Q: A tyrosine on a loop between a helix and a strand marks this site on a KTSC domain-containing protein from Thermomonosporaceae. How does an antibody Fv meet it?

The target sequence: MVLTPISSSHLLAAGYDSTTRTLSVQFKGGEIYQYFEVPGSIYEEMVRAQPHPWSAVNRTLRAGYAYRRLS

The starting Fv: VH: QVQLVQSGAEVKKPGSSVKVSCKASGGSLYDYAISWVRQAPGQGLEWMGGIFPKEDIINYAQKFQGRVTITADESTSTAYMELSSLRSEDTAVYYCARTGDLSDDDPDSFGSQALIWGQGTTVTVSS VL: QSALTQPASVSASPGQSITISCTGTSSDVGRLLYVSWYQQHPGKAPKLLIFDDNKRDSGVSHRFSGSKSGNTASLTISGLQAEDEADYYCASRISSPKWVFGTGTKVTVL

The two are predicted to dock like this:
Amino acid sequence: MVLTPISSSHLLAAGYDSTTRTLSVQFKGGEIYQYFEVPGSIYEEMVRAQPHPWSAVNRTLRAGYAYRRLS
Amino acid sequence: QVQLVQSGAEVKKPGSSVKVSCKASGGSLYDYAISWVRQAPGQGLEWMGGIFPKEDIINYAQKFQGRVTITADESTSTAYMELSSLRSEDTAVYYCARTGDLSDDDPDSFGSQALIWGQGTTVTVSS
Amino acid sequence: QSALTQPASVSASPGQSITISCTGTSSDVGRLLYVSWYQQHPGKAPKLLIFDDNKRDSGVSHRFSGSKSGNTASLTISGLQAEDEADYYCASRISSPKWVFGTGTKVTVL
Repeated sequence: MVLTPISSSHLLAAGYDSTTRTLSVQFKGGEIYQYFEVPGSIYEEMVRAQPHPWSAVNRTLRAGYAYRRLS
Repeated sequence: QVQLVQSGAEVKKPGSSVKVSCKASGGSLYDYAISWVRQAPGQGLEWMGGIFPKEDIINYAQKFQGRVTITADESTSTAYMELSSLRSEDTAVYYCARTGDLSDDDPDSFGSQALIWGQGTTVTVSS
Repeated sequence: QSALTQPASVSASPGQSITISCTGTSSDVGRLLYVSWYQQHPGKAPKLLIFDDNKRDSGVSHRFSGSKSGNTASLTISGLQAEDEADYYCASRISSPKWVFGTGTKVTVL
């Protein structure tokens, strides 16, 4: 899993694996969440929305996609 | 708290179609994934298909592909499931279910991981 | 369609404890993520008991508890009471609108 630093008040880093269609986010508290079967366009929206990437996508991710917490 | 209210019971003849509605009261459907699940008499829960309107995602179980159509109307907060070419084995209770409400304070919301159910709609297919 | 395997039935006397297993049985569900459990009395819609593997929904008795180890989730009912006689289903979310349900377990209170 590869995470890239992102400009955000909520996130430290984020990453997207197009092969598995998995979006990963790391919060400032250190928690890492994976969201599954996510279209790459949602990750692109996150990146474009800096410095507010989480505000842009969080309700869509949390309402519509299966996830797990890694830590 | 959201409540899902479904249309009333239906009696149908073989070969016809049924369209069941599911209206959200006290909440939203557009921003949430909605599933349709049926239960034949004495049988278990069977996922038929679902829709996530905000992302234009629609999926149908293979068994129902070609006979089921699921739609949502944002303006009325109502989802619909239409099942065509009805047979006697389609006699069942049909449920709509939405993922649970999100908490704005917690990214680890149970909303995407649990279902809130409508009351069910009994569809009887008889000759 | 894939299903999660549950025992068909479990019975016990009042006051005893029972455990219902829920196991993935295909590659489509080999990654059992978060499991939820539902109680269904005859003629009623399913009611959420447990979500996120082990969290009780609001108002659910502490007699209900959930756990998960590997690819198997478990629902335990302690202090069994007559009102617990019902069907029980596990469920897991595969993708955005897709869900997989357990085969269901009928609980009988002797």

A: Heavy CDR-H2 lies against that residue, target Tyr65, and CDR-H3 runs along the helix at target Arg59 to Ala63. The light chain covers the strand residues around target Phe36 and Arg68. Numbering is sequential along each chain rather than by an antibody scheme. The structures, and every verdict on whether binding rises, falls or holds, are computed rather than measured.

Q: What does light S96R, in CDR-L3, do to the starting design?

A: Predicted affinity is lower. Light Ser96 hydrogen-bonds to the backbone of target Gly64 and rests against target Tyr65. Arginine is much longer and may fit poorly there, but no reliable structure shows where it goes. The start remains the running best.

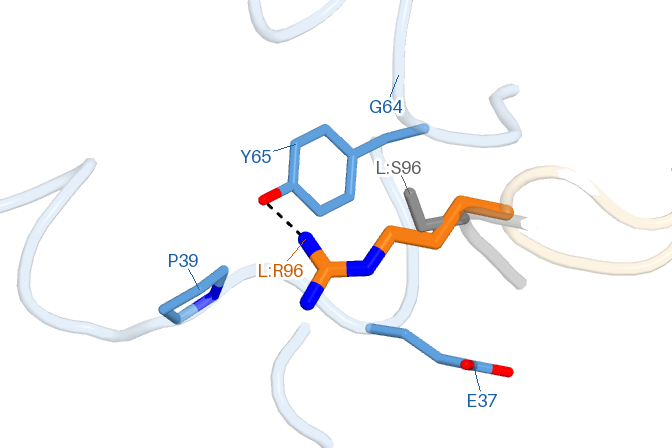
Light S96R near target Glu37, Gly64 and Tyr65, with the old side chain gray, the new one orange and target residues blue. Here and below, any dashes link polar atoms that lie close in one sampled model; only those that persist from model to model count as bonds in the text.

Q: What about heavy Y32L with light L33F?

A: This step is predicted to be neutral and is not kept. Heavy Tyr32 lies against target Ala63, and light Leu33 against target Phe36 and Arg68. Both replacements could supply nonpolar contact, though their placement is uncertain.

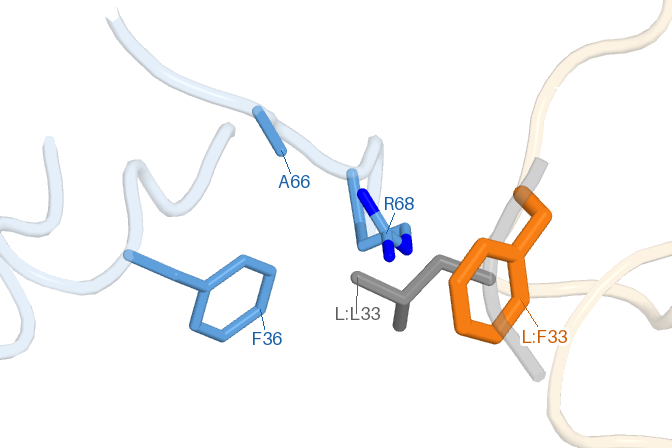
Light L33F beside target Phe36, Ala66 and Arg68.

Q: And heavy Y32F with light S96D?

A: The pair is expected to hurt. Heavy position 32, next to target Ala63, loses only a hydroxyl. Aspartate at light 96 cannot donate a hydrogen bond to target Gly64 as serine can, a plausible cost, but the mutant has no dependable model.

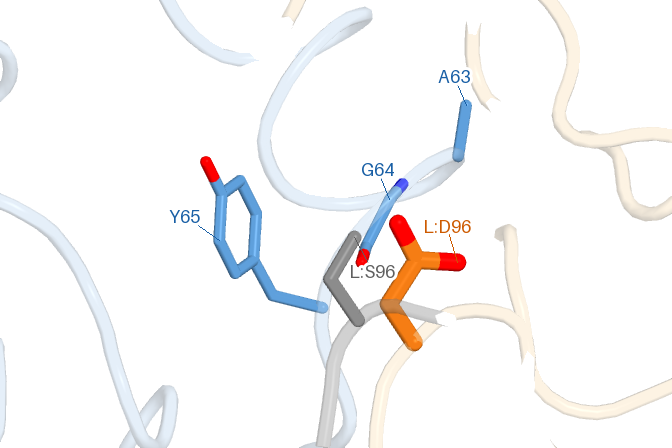
Light S96D near target Ala63, Gly64 and Tyr65.

Q: How do heavy L102F and light R93G fare?

A: They are predicted to be deleterious. Heavy Leu102 nestles against target Arg59, Arg62 and Ala63, while light Arg93 spans target Gly64 to Ala66 and bonds to the Gly64 backbone. Phenylalanine may crowd the helix, and glycine has no side chain to offer, but the new arrangement is unresolved.

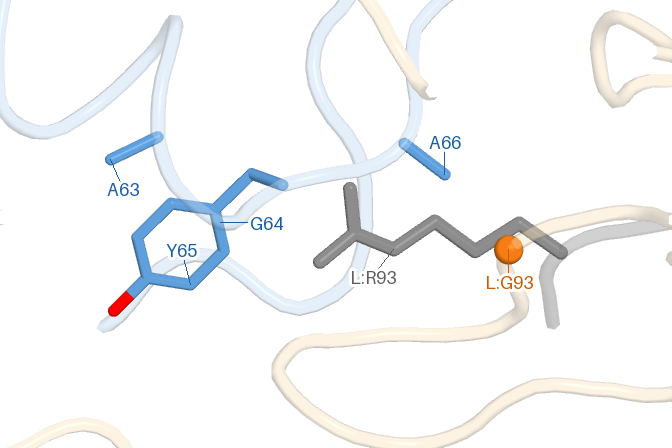
Light R93G with target Ala63 through Ala66.

Q: Next is heavy E55A with heavy Q113Y.

A: Predicted affinity falls. Heavy Glu55 touches target Ile42, Thr60 and Tyr65, a spread that alanine is probably too short to cover. Heavy Gln113 leans on target Tyr67, where a ring might be awkward. With no trustworthy structure, either mutation could be responsible.

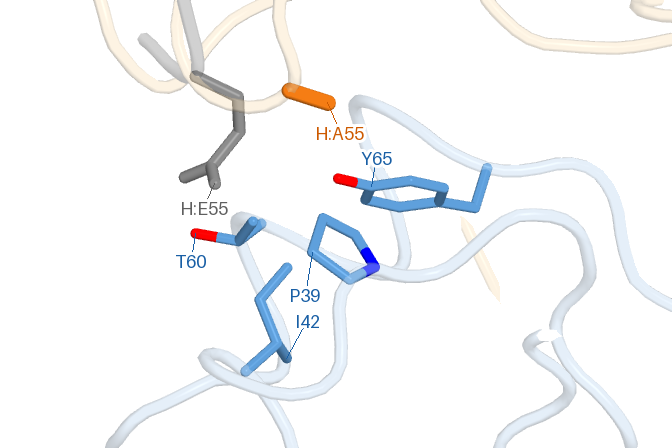
Heavy E55A among target Pro39, Ile42, Thr60 and Tyr65.

Q: What happens with heavy F52T and heavy Q113G?

A: This is expected to hurt. Heavy Phe52, in CDR-H2, covers target Thr60, Gly64 and Tyr65, and heavy Gln113 meets target Tyr67. Shrinking both presumably gives up packing, although the resulting pose is unclear.

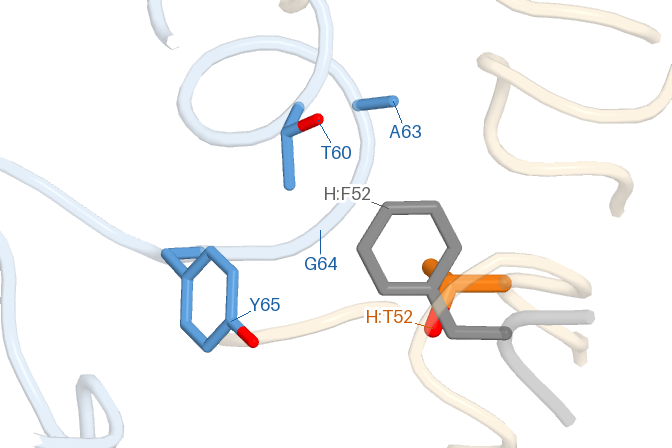
Heavy F52T facing target Thr60, Ala63, Gly64 and Tyr65.

Q: And heavy I57R with light L32G?

A: Predicted affinity is higher, and this becomes the running best. Heavy Ile57 simply rests on target Tyr65, whereas arginine keeps that contact and adds a hydrogen bond. Light Leu32 has no lasting contact; glycine there grazes target Arg68, and neighbouring light Arg31 gains a backbone hydrogen bond to it, perhaps because CDR-L1 bends more freely.

Elsewhere, heavy Phe52 shifts from target Tyr65 to Ala63 and heavy Ser112 meets target Arg62, while heavy Leu102 leaves target Ala63 and light Arg93 loses its bond to target Gly64. The credit belongs to the pair.

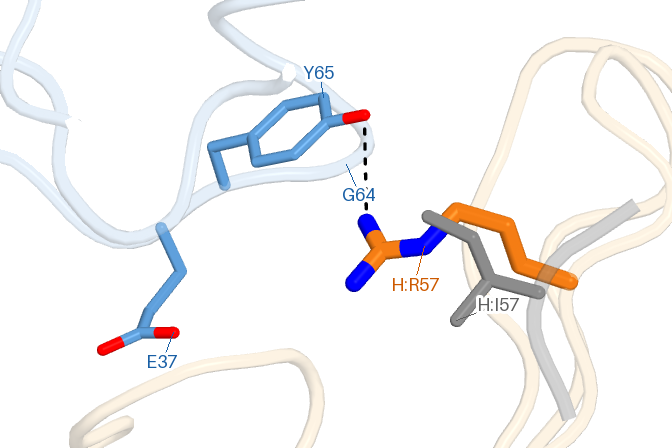
Heavy I57R near target Glu37, Gly64 and Tyr65.

Q: What does light P97N do on that background?

A: It is predicted to be beneficial and joins the running best. Neither residue holds a steady contact with the target here, and heavy Ser112 slips off target Arg62, so the contacts don't explain the gain. Removing proline may let CDR-L3 settle differently.

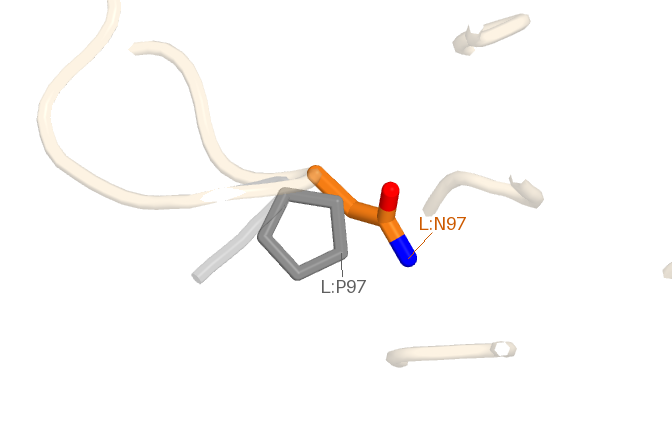
Light P97N, with no target residue close enough to draw.

Q: What about heavy F52H alone?

A: Predicted affinity is far lower. Heavy Phe52 now sits over target Thr60, Ala63 and Gly64, small residues that leave a shallow surface for a broad hydrophobic ring. Histidine is smaller and more polar, which probably suits that surface badly, though it cannot be placed with confidence.

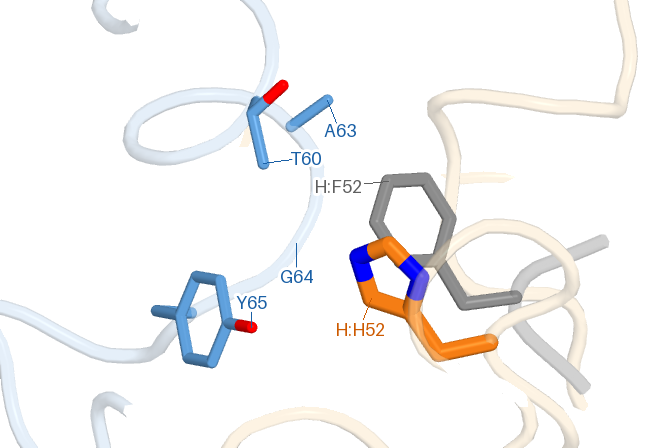
Heavy F52H opposite target Thr60, Ala63, Gly64 and Tyr65.

Q: How about light Y34Q together with light S96R?

A: The combination is predicted to be neutral, so the running best stands. Glutamine keeps the contact that light Tyr34 has with target Tyr67. Light Ser96 now only brushes target Glu37 and Gly64 to Ala66; arginine packs against target Glu37 and Tyr65 and forms a salt bridge with Glu37. However, it approaches the positive target Arg21, and heavy Arg57 loses its bond to target Tyr65, so the effects may cancel.

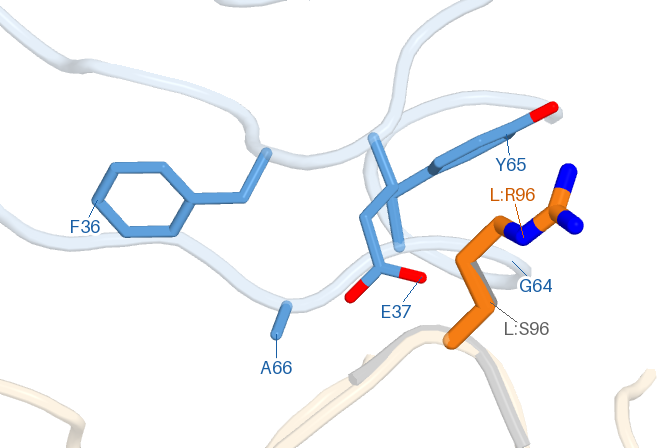
Light S96R with target Phe36, Glu37 and Gly64 through Ala66.

Q: And heavy A33G with light S96G?

A: These are expected to hurt. Heavy position 33 skims target Ala63 before and after, and light 96 stays loosely against target Gly64 to Ala66 but leaves Glu37. Heavy Asp31 even gains a salt bridge with target Arg59. The contacts say little about the loss; the glycines may make the loops too floppy.

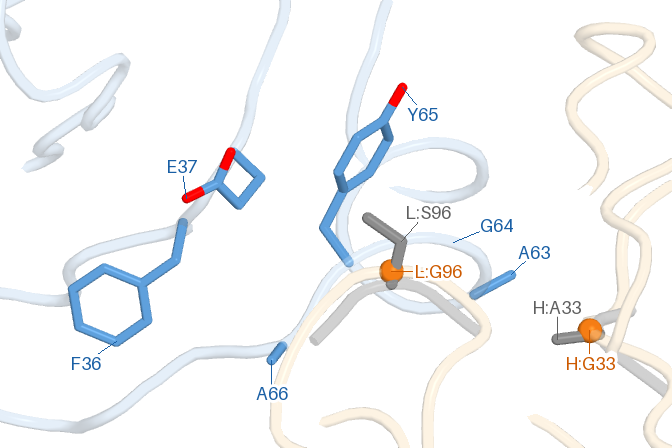
Light S96G and heavy A33G with target Phe36, Glu37 and Ala63 through Ala66.

Q: What comes of heavy F52L with light R31Q?

A: They are predicted to be strongly deleterious, and no clear pose emerges. Light Arg31 lies on target Phe36 and bonds through its backbone to target Arg68. Leucine at heavy 52 stays hydrophobic but lacks a flat face for target Thr60, Ala63 and Gly64. That fits a need for phenylalanine, though the light mutation may contribute.

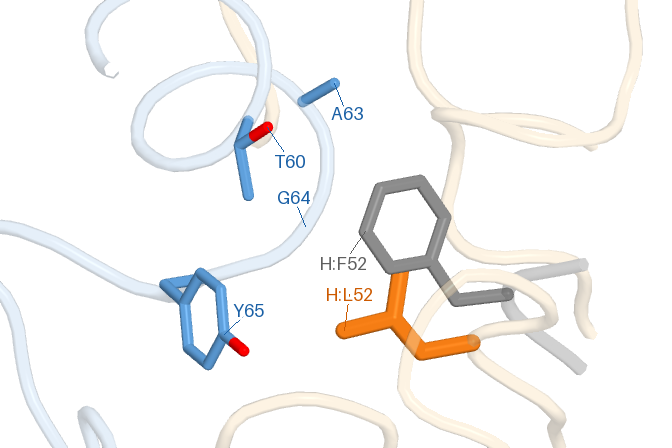
Heavy F52L over target Thr60, Ala63, Gly64 and Tyr65.

Q: What about light S96T?

A: Predicted affinity drops. Threonine replaces serine's glancing contacts with packing and a hydrogen bond to the backbone of target Gly64, but light Arg93 comes away from target Ala66. The added methyl may disturb the loop, so a new hydrogen bond need not mean a net gain.

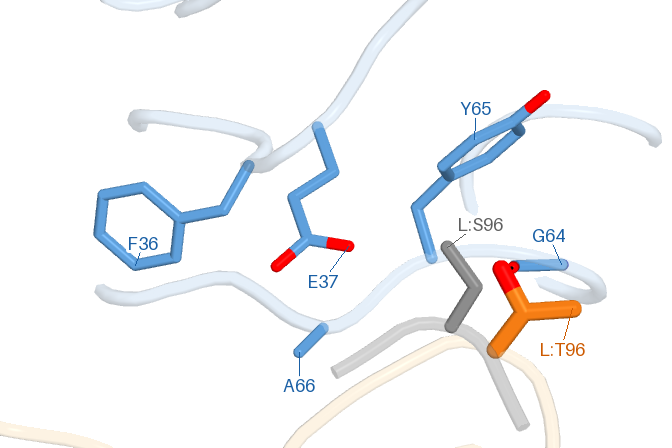
Light S96T beside target Phe36, Glu37 and Gly64 through Ala66.

Q: And light R93A?

A: It is expected to hurt. In the running best, light Arg93 bonds to the backbone of target Ala63 and lies along target Ala66. Alanine scarcely reaches Ala66, and heavy Gln113 also loses its bond to the target Tyr65 backbone. As the step with glycine hinted, this position seems to need a long hydrogen-bond donor.

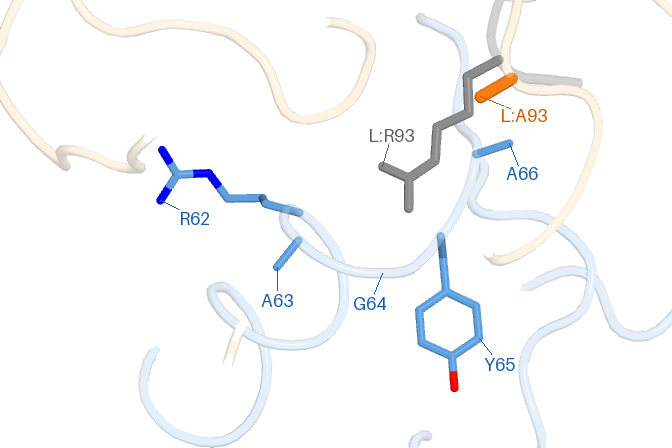
Light R93A with target Arg62 through Ala66.

Q: How do heavy E55Y and heavy R57T compare with the running best?

A: Their predicted affinity is lower. Tyrosine at heavy 55 contacts target Thr60 as glutamate does. Heavy Arg57 hydrogen-bonds to target Tyr65 and the Gly64 backbone, while threonine makes no lasting contact. Lost reach is the likelier cause, though the mutations are not separated.

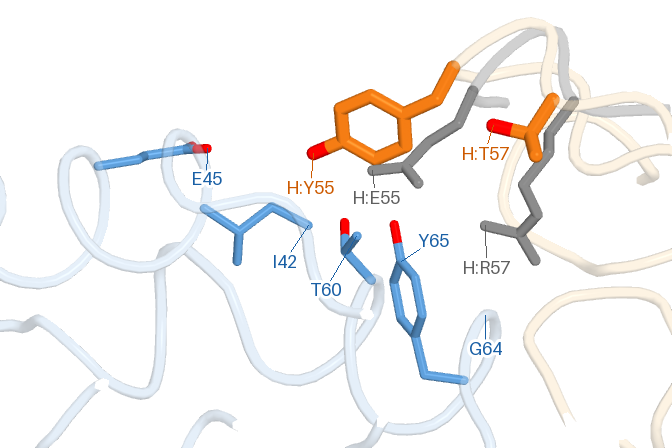
Heavy E55Y and R57T near target Ile42, Glu45, Thr60, Gly64 and Tyr65.

Q: What about heavy D31I with heavy R57H?

A: The pair is expected to hurt badly. Heavy Asp31 just grazes target Ala63; isoleucine packs there and gains a backbone-to-backbone bond with target Gly64. But histidine gives up heavy Arg57's bonds to target Gly64 and Tyr65, merely brushing target Arg21 and Glu37. Heavy Lys54 trades its bond to target Thr60 for packing, heavy Glu55 leaves Thr60, and heavy Phe52 moves from target Ala63 to Tyr65. The pattern suggests that CDR-H2 is displaced.

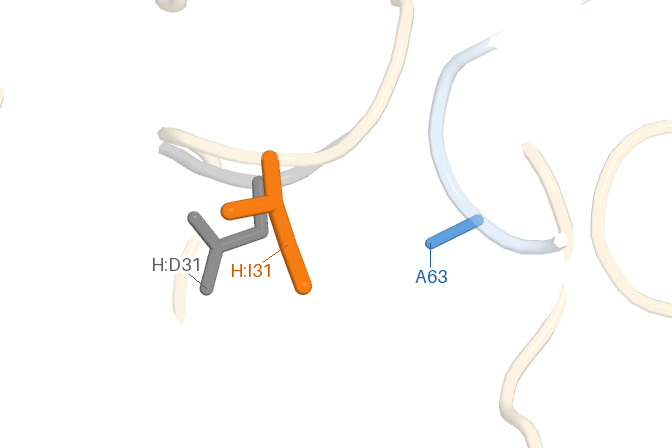
Heavy D31I at target Ala63, with the old binder laid onto the new pose.

Q: And heavy F110Q with light L33Y?

A: This step is predicted to be beneficial and becomes the running best. Heavy position 110 has no steady target contact either way. Light Leu33 touches target Phe36, and tyrosine extends to target Arg68 too, plausibly because a ring suits both aromatic and arginine neighbours. Light Gly32 gains a backbone-to-backbone bond with target Arg69, heavy Phe52 regains target Tyr65, and heavy Gln113 switches its bond from the target Tyr65 backbone to that of Tyr67.

Against this, heavy Arg57 loses its bond to target Tyr65 and light Arg31 leaves target Phe36. Neither mutation is isolated, and the earlier pair with phenylalanine at light 33 is predicted to be neutral, so a ring alone may not suffice.

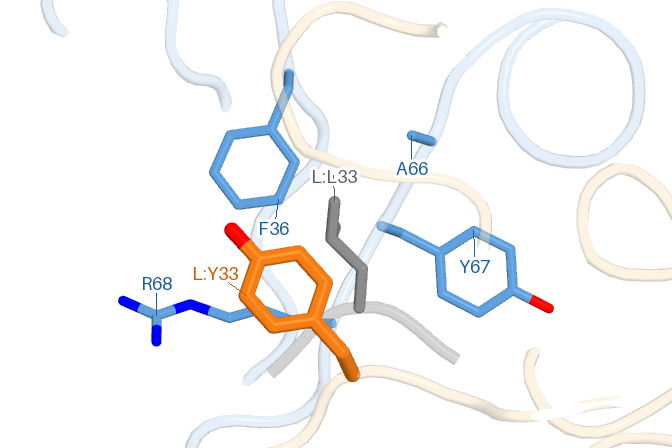
Light L33Y beside target Phe36, Ala66, Tyr67 and Arg68.

Q: What do heavy D108S and heavy G111Y do?

A: Predicted affinity is essentially unchanged, and they are not kept. These CDR-H3 positions lose faint contacts with target Tyr33 and Arg62, respectively. Heavy Tyr32 and Ala33 engage target Ala63 as heavy Phe52 leaves it, and heavy Gln113 returns its bond to target Tyr65, apparently an even exchange.

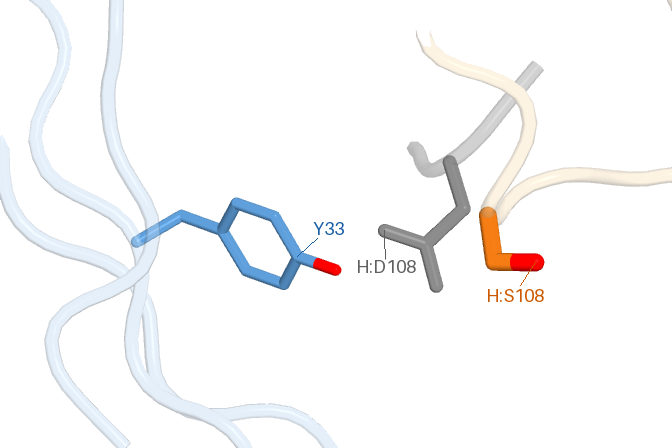
Heavy D108S near target Tyr33.

Q: Which design is best overall?

A: The one carrying heavy I57R and F110Q with light L32G, L33Y and P97N. Its predicted affinity is far higher than the start's, and its interface is modelled with confidence, now including a bond from light Asn97 to the backbone of target Ala66.

The final sequence: VH: QVQLVQSGAEVKKPGSSVKVSCKASGGSLYDYAISWVRQAPGQGLEWMGGIFPKEDRINYAQKFQGRVTITADESTSTAYMELSSLRSEDTAVYYCARTGDLSDDDPDSQGSQALIWGQGTTVTVSS VL: QSALTQPASVSASPGQSITISCTGTSSDVGRGYYVSWYQQHPGKAPKLLIFDDNKRDSGVSHRFSGSKSGNTASLTISGLQAEDEADYYCASRISSNKWVFGTGTKVTVL

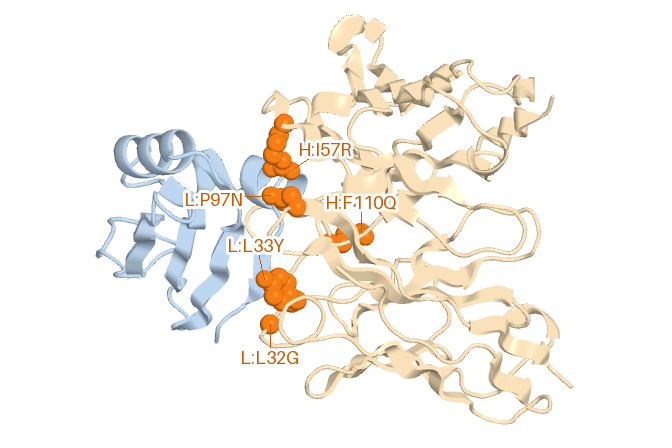
The whole final complex, target pale blue and binder pale orange, with side chains that differ from the start as orange spheres.

Q: So what does this target want from a binder?

A: The predictions favor a flat hydrophobic ring, heavy Phe52, over target Thr60 and Ala63 to Tyr65, flanked by long hydrogen-bond donors, heavy Arg57 and light Arg93, that reach the exposed backbone around target Gly64. Heavy Leu102 and Asp104 supply packing and a complementary charge at target Arg59, though their separate worth is untested.

On the strand side, the favored design has light Tyr33 against target Phe36 and Arg68, with light Gly32 and heavy Gln113 bonding to the strand's backbone. Asparagine is preferred to proline at light 97, and nothing tried at light 96 improves on serine. The predictions argue against replacing heavy Phe52, shortening either arginine, or accepting a new contact that disturbs its neighbours.